# Mutating a helical minibinder against a DUF1320 protein

Target, a DUF1320 domain-containing protein from Opitutaceae: MQWITLTAADLNDYLLAKQMEALRTKALAAGQADPFGPVAVDVVNKVRSYIASNTANRVSATPLAIPPELKIDTCYLIIAPMLGRLGIDLTKDQSEAVARAYSTLIGLRDKKLLVSMPDDPVEPDVQPESAPGFWGSDEKIPL

Starting binder, 64 residues: SDDAKEIRTSLKRILKEAKEGGNAEEIRSRVSFLLWIAEILGVDDEEIYELAEEAKEIVDKENQ

In silico complex, binder last:
């Protein structure tokens, strides 16, 4: 499965007209930095960490890529802090979508949820206590 | 449209700041936000993209 990298435009389907108008006003104000880029990096790296915490999953070797099935959840996880930094409120429905997105991350951490295998998976990290594969040797282990 | 005009006006201001030696990272960030807003508003104006590219080229040269 080809994983995706989000752009600011991917949020457009999940923003309300009033929120978009508020974003327009902020963008036209002098000195206002891009609210998407820094938030997206932090959120996407967190999502990738939750995926990687389950060794049955793999993350893509492509930086900041996420599974396409997590697009909506990840968009809401970005929207909440991004609008919060700008003083723009969420609706109740958006807040509930954010809560569902956090539940998805918990399901990934708790090994109850699998994601699609990327086309370019990274090998999972080896535990620091050096117990991976019980046998950190090349010897095959018979059943 | 009025939205395109306001975005062009903001980009011209940013371009002037870039020519006056403004902070490159700040200018790139502000340009990026305005391009996203142009997309949100469905503004299809070639001058917006030309102004944004010119501002980025100026600050990229200053980082060399």
């Amino acid at each position: 499965m080809q994983w995706i990298t989000l752009t600011a435009a991917d949020l457009n389907d999940y923003l309300l007209a009033k929120q978009m108008e508020a974003l327009r006003t902020k963008a036209l104000a002098a000195g206002q930095a891009d609210p998407f880029g820094p938030v997206a990096v932090d959120v996407v790296n967190k999502v990738r960490s939750y995926i990687a915490s389950n060794t049955a999953n793999r993350v893509s070797a492509t930086p900041l890529a996420i599974p396409p099935e997590l697009k909506i959840d990840t968009c809401y996880l970005i929207i909440a802090p991004m609008l919060g930094r700008l003083g723009i409120d969420l609706t109740k429905d958006q807040s509930e979508a954010v809560a569902r997105a956090y539940s998805t991350l918990i399901g990934l951490r708790d090994k109850k949820l699998l994601v699609s295998m990327p086309d370019d998976p990274v090998e999972p990290d080896v535990q620091p206590e050096s117990a991976p594969g019980f046998w950190g040797s090349d010897e095959k282990i018979p059943l | 449209s009025d939205d395109a005009k306001e975005i062009r006006t903001s980009l011209k201001r940013i371009l002037k700041e870039a020519k006056e030696g403004g902070n490159a990272e700040e200018i790139r960030s502000r340009v990026s936000f305005l391009l996203w807003i142009a997309e949100i508003l469905g503004v299809d104006d070639e001058e917006i993209y030309e102004l944004a590219e010119e501002a980025k080229e100026i600050v990229d040269k200053e980082n060399q």

The site runs from target A8, L11 and N12 along a helix bearing M20, L23, R24, A27 and L28, then into the loop from A29 to P35. Target M82 also borders it. The binder lays helix 2 across this surface, presenting F33, L34, W36, I37, I40 and L41, while D3 and E6 on helix 1 form salt bridges with target R24.

All structures and binding outcomes here are computed predictions, not measurements. Each round mutates the current lead, the best design so far, and is judged against it.

## Around target R24 and A27

Round 1 makes L41F on binder helix 2, and the variant outperforms the starting design in silico by a wide margin. Leucine rests against target R24 alone, whereas phenylalanine also reaches M20 and E21, and the pose shifts. The broad ring probably covers the methionine and the nonpolar stems of both charged residues. F41 is carried forward.

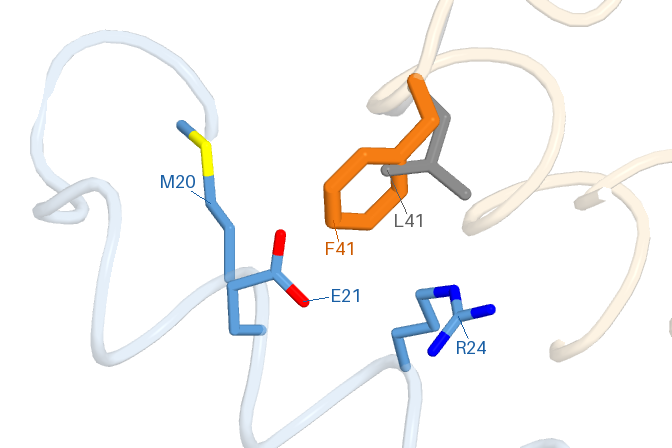
L41F beside target M20, E21 and R24, with the old side chain in gray, the new one in orange and target residues in blue. The close-ups each come from a single predicted structure, whose polar contacts are dashed; some don't hold up in repeat predictions, and the text doesn't count them.

Round 2 tries I7K on helix 1, which underperforms heavily in silico. Binder I7 only grazes target L28, yet with lysine no reliable binding pose emerges. So slight a contact explains little, though the isoleucine may support the binder's own packing.

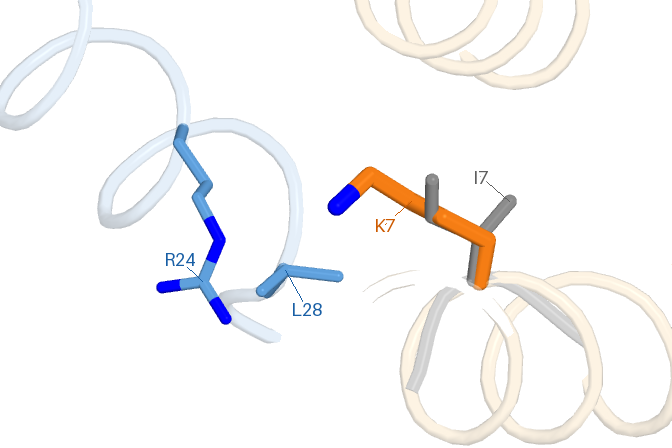
I7K overlaid on the earlier pose, near target R24 and L28.

In round 3, F41E underperforms the current lead in silico. Glutamate still lies against target R24 but gives up M20 and E21, and the pose moves. No salt bridge to the arginine appears, so an opposite charge seems a poor trade for the ring's coverage.

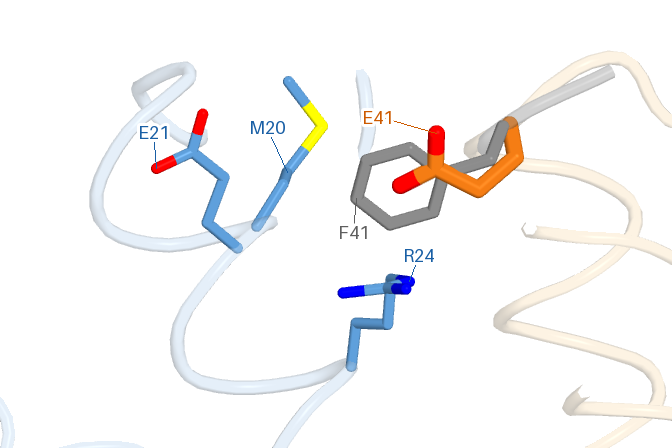
F41E with target M20, E21 and R24.

Round 4 introduces I37Q and underperforms in silico. Isoleucine sits among target L23, R24 and A27, but glutamine ends up against G84 in a different pose. Binder D3 now pairs with target R85, while binder F33 and W36 meet target A80 and L105, respectively. The amide probably suits the original nonpolar patch poorly, and the new contacts do not compensate.

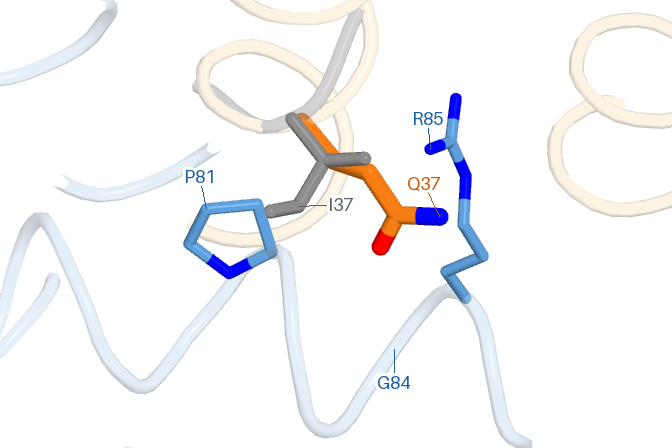
I37Q near target P81, G84 and R85, with the old binder overlaid on the new pose.

Round 5, L34M, underperforms by a large margin in silico. Leucine contacts target A27, and the methionine variant cannot be placed with confidence. Both side chains are hydrophobic, which suggests that leucine's compact, branched shape matters here.

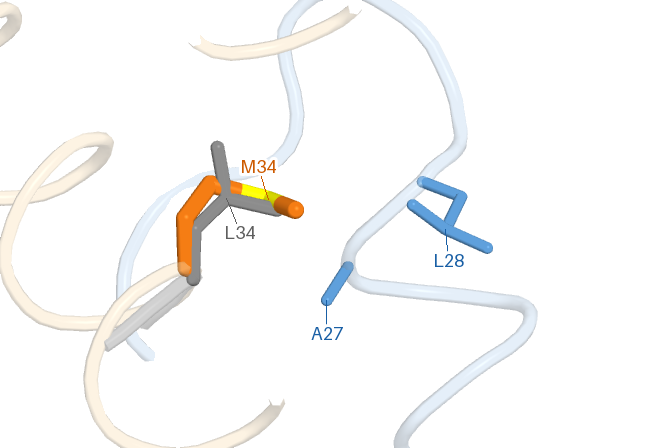
L34M overlaid on the earlier pose, beside target A27 and L28.

Round 6 combines I7V and I37E, and the pair badly underperforms in silico. No dependable complex remains. Glutamate would put a charge where I37 meets target L23, R24 and A27, a likely cost given round 4. Valine also trims the side chain near target L28, however, and the effects cannot be separated.

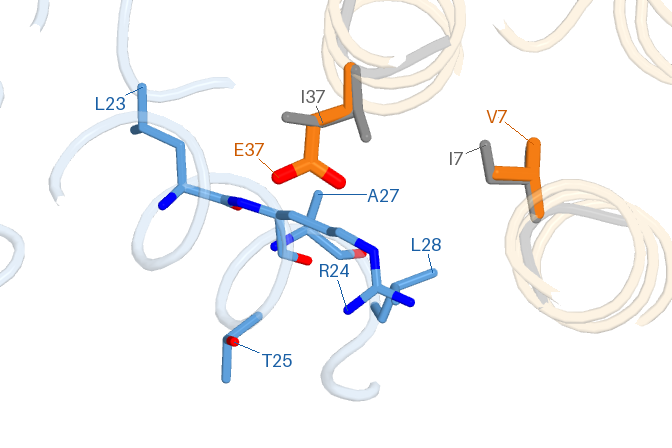
I7V and I37E overlaid on the earlier pose, with target L23, R24, A27 and L28.

## Target N12 and the binder's outer positions

Round 7 makes W36Q, which strongly underperforms in silico. Tryptophan nestles among target A8, L11, L23 and M82, and hydrogen bonds to N12 and the A8 backbone. With glutamine, the binder's placement becomes uncertain. An amide can offer hydrogen bonds, but presumably cannot fill the space of the fused rings.

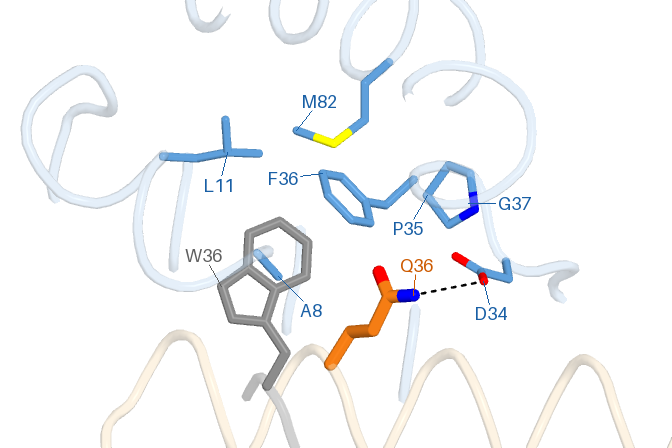
W36Q with target residues including A8, L11, F36 and M82.

Round 8 pairs E6P with E39Q and outperforms the current lead in silico. Proline keeps the contact with target L28 but loses the salt bridge to R24. On helix 2, E39 only brushes target A9 and N12, whereas Q39 hydrogen bonds to N12. That bond may help, as may a rigid residue near the start of helix 1, but neither mutation is tested alone. Both are carried forward.

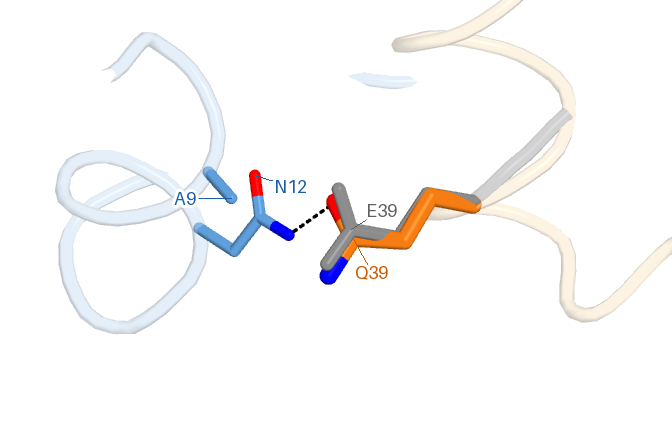
E39Q beside target A9 and N12.

In round 9, E53D performs about level with the current lead in silico. Neither acid makes a lasting target contact from this spot on helix 3, which probably explains the indifference. The lead keeps E53.

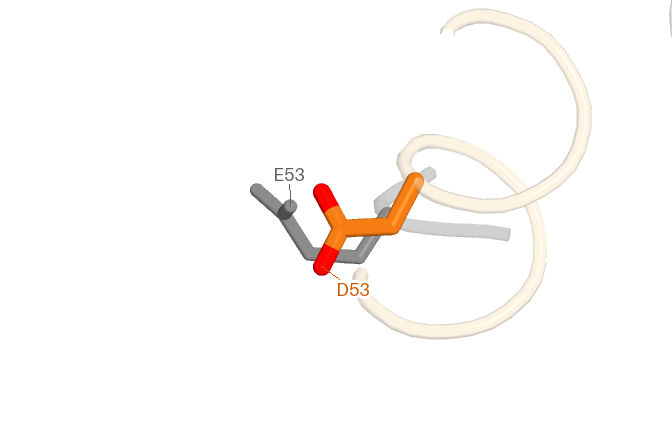
E53D, with no target residue near enough to draw.

## Along the target helix from M20 to L28

Round 10 tests F33M, and the variant underperforms sharply in silico. The phenyl ring lies between target L23, K26 and A27 on the helix and Q32, D34 and P35 on the loop. Methionine yields no trustworthy pose, perhaps because a thin, flexible chain cannot brace both walls of this cleft.

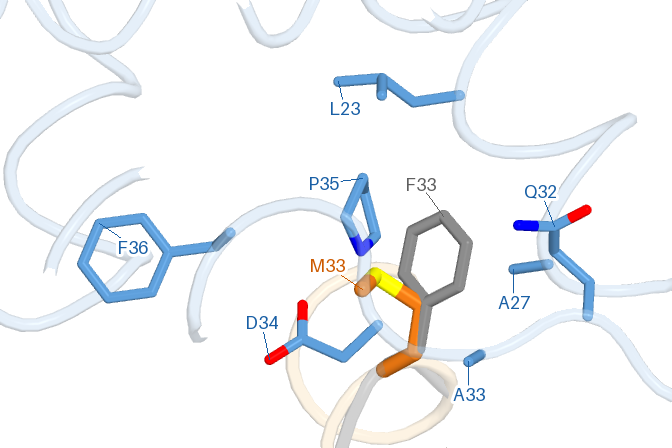
F33M overlaid on the earlier pose, among target L23, A27, Q32 and P35.

Round 11 applies F41L, restoring the starting residue, and underperforms by a wide margin in silico. Leucine retains target R24 but loses M20 and E21. This mirrors round 1 and suggests that the ring's reach still matters with P6 and Q39 present.

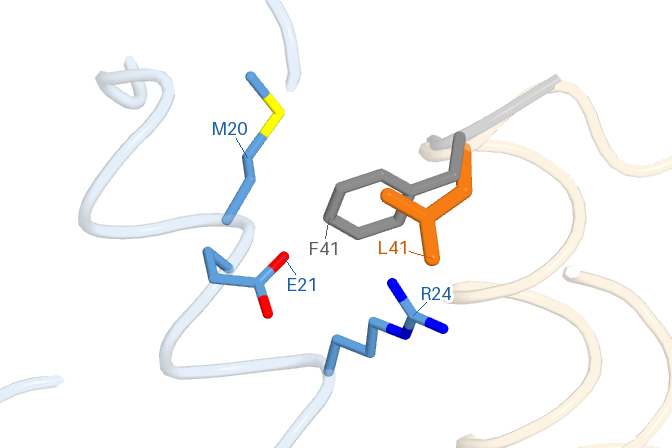
F41L with target M20, E21 and R24.

Round 12, S10Q on helix 1, greatly underperforms in silico. Serine scarcely reaches target L28, and glutamine leaves the complex unresolved. The longer side chain may lack room, though the contacts alone do not show this.

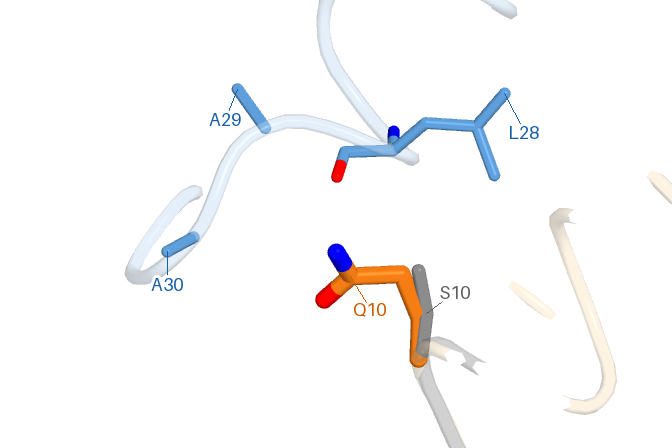
S10Q overlaid on the earlier pose, near target L28, A29 and A30.

Round 13 brings F33W together with F41L, and the result underperforms severely in silico. The lead's rings occupy the target's helix-loop cleft and the patch around M20, while the variant has no credible pose. F41L is already costly alone, so this round cannot say whether tryptophan fits at position 33.

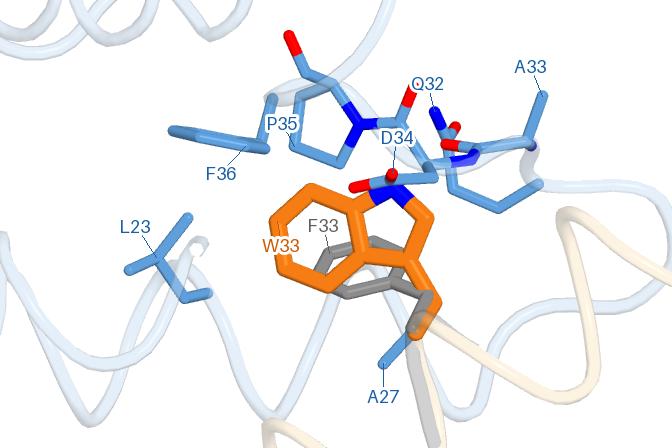
F33W overlaid on the earlier pose, among target L23, A27, Q32 and P35.

With P6R in round 14, the design underperforms heavily in silico. Proline leans on target L28, but the arginine variant finds no settled position. Repulsion from target R24 is a plausible cause, since the original glutamate here is close enough to pair with it.

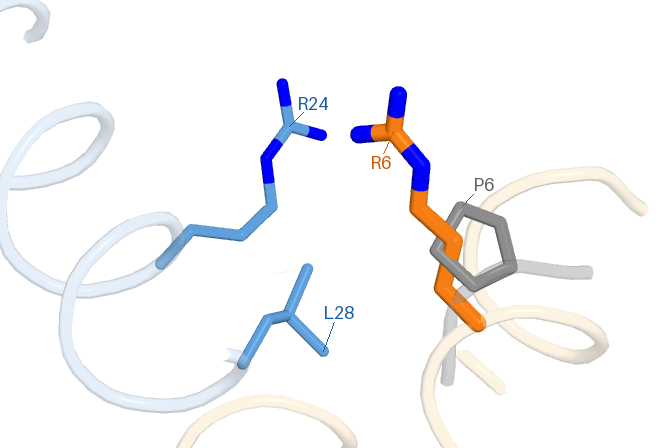
P6R beside target R24 and L28.

## The flanks: target M20 and the loop around G31

Round 15 makes I40N, which underperforms by a long way in silico. Isoleucine touches target M20, and with asparagine no convincing complex forms. A polar amide may sit poorly beside methionine, and asparagine is also a weak helix former.

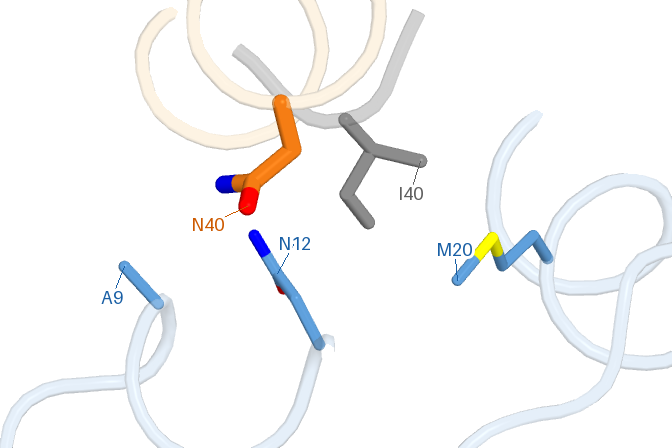
I40N overlaid on the earlier pose, with target A9, N12 and M20.

In round 16, R30M strongly underperforms the current lead in silico. Arginine lies against target G31 in the loop, and methionine leaves the pose in doubt. A long nonpolar chain seems insufficient, although the arginine shows no salt bridge to the target that would explain why.

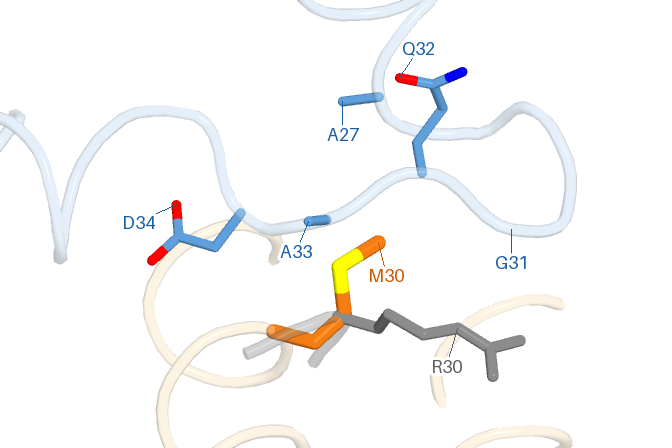
R30M near target A27 and the loop from G31 to D34.

Round 17 tries S10F and underperforms drastically in silico. Serine's faint contact with target L28 gives way to a binder that cannot be reliably placed. A polar and an aromatic replacement have now fared alike, pointing to bulk as the likely problem.

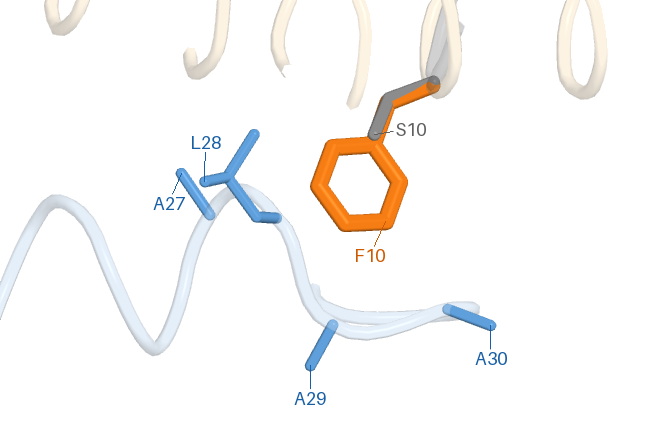
S10F overlaid on the earlier pose, beside target A27 to A30.

Round 18 introduces I40A, which outperforms the current lead in silico. Where isoleucine presses on target M20, alanine only skims M20 and N12, so added contact does not explain the gain. Alanine favors helices and may let neighboring side chains settle, without bringing the polarity of asparagine. A40 is carried forward.

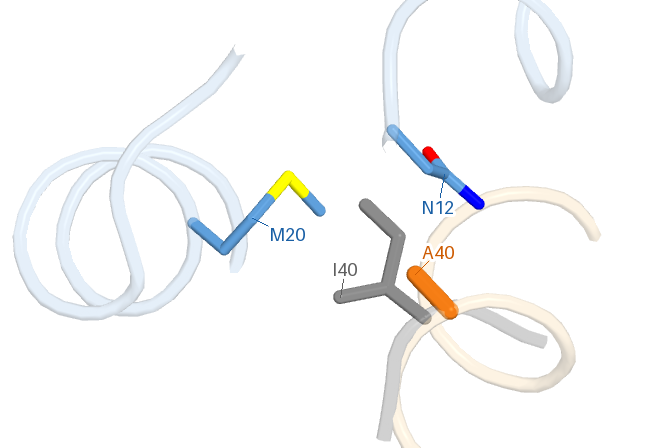
I40A with target N12 and M20.

Round 19, R30Q, underperforms by a large margin in silico. The lead rests its arginine on target G31, whereas the glutamine variant has no dependable pose. Neither neutral replacement serves, so arginine's charge or reach may matter, possibly within the binder itself.

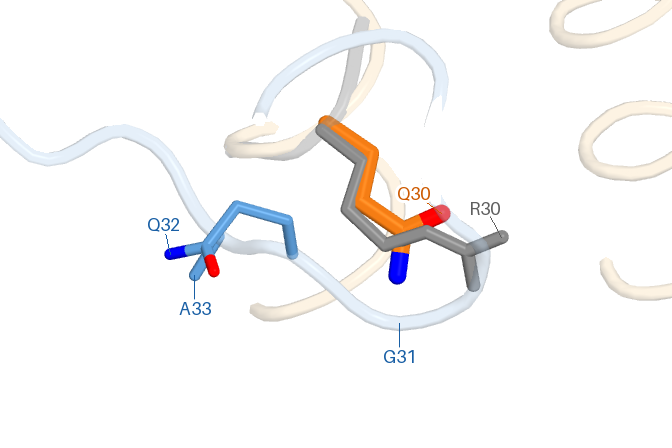
R30Q overlaid on the earlier pose, near target G31, Q32 and A33.

## The whole interface

The best design is the round 18 lead, carrying E6P, E39Q, I40A and L41F: SDDAKPIRTSLKRILKEAKEGGNAEEIRSRVSFLLWIAQAFGVDDEEIYELAEEAKEIVDKENQ

It far outperforms the starting design in silico, and its interface is predicted with confidence.

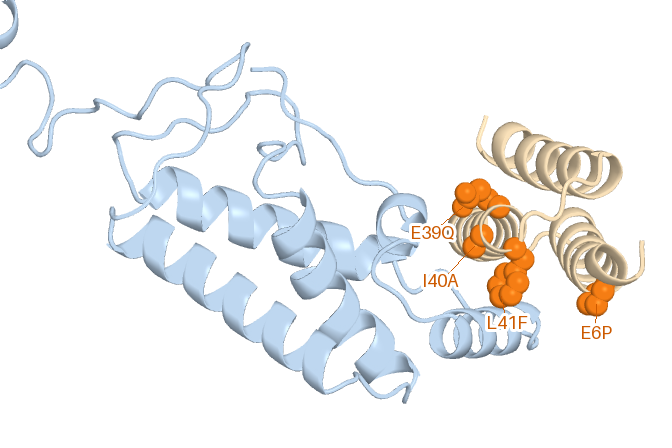
The final complex, with the target in pale blue, the binder in pale orange and side chains that differ from the start as orange spheres.

The predictions favor a binder helix with three aromatic anchors. Binder F33 fills the cleft between the target's helix and loop, W36 combines packing near target L11 and M82 with hydrogen bonds, and F41 spans target M20, E21 and R24. Between them, the branched hydrophobic residues L34 and I37 cover target A27, L23 and R24.

At the binder's edges, the predictions favor a small, helix-forming alanine at 40, arginine at 30, a small serine at 10 and the original isoleucine at 7. Proline at 6 and glutamine at 39, which hydrogen bonds to target N12, are supported as a pair. The starting salt bridges to target R24 appear dispensable, since the best design meets that residue through packing.

The changes to avoid, on these predictions, are replacing an aromatic anchor with a non-aromatic side chain, putting polar groups at 37 or 40, adding positive charge at 6 or 7, and enlarging position 10. Even mild-looking swaps at 30 and 34 are predicted to be costly, so a light contact with the target does not mean a position is free to change.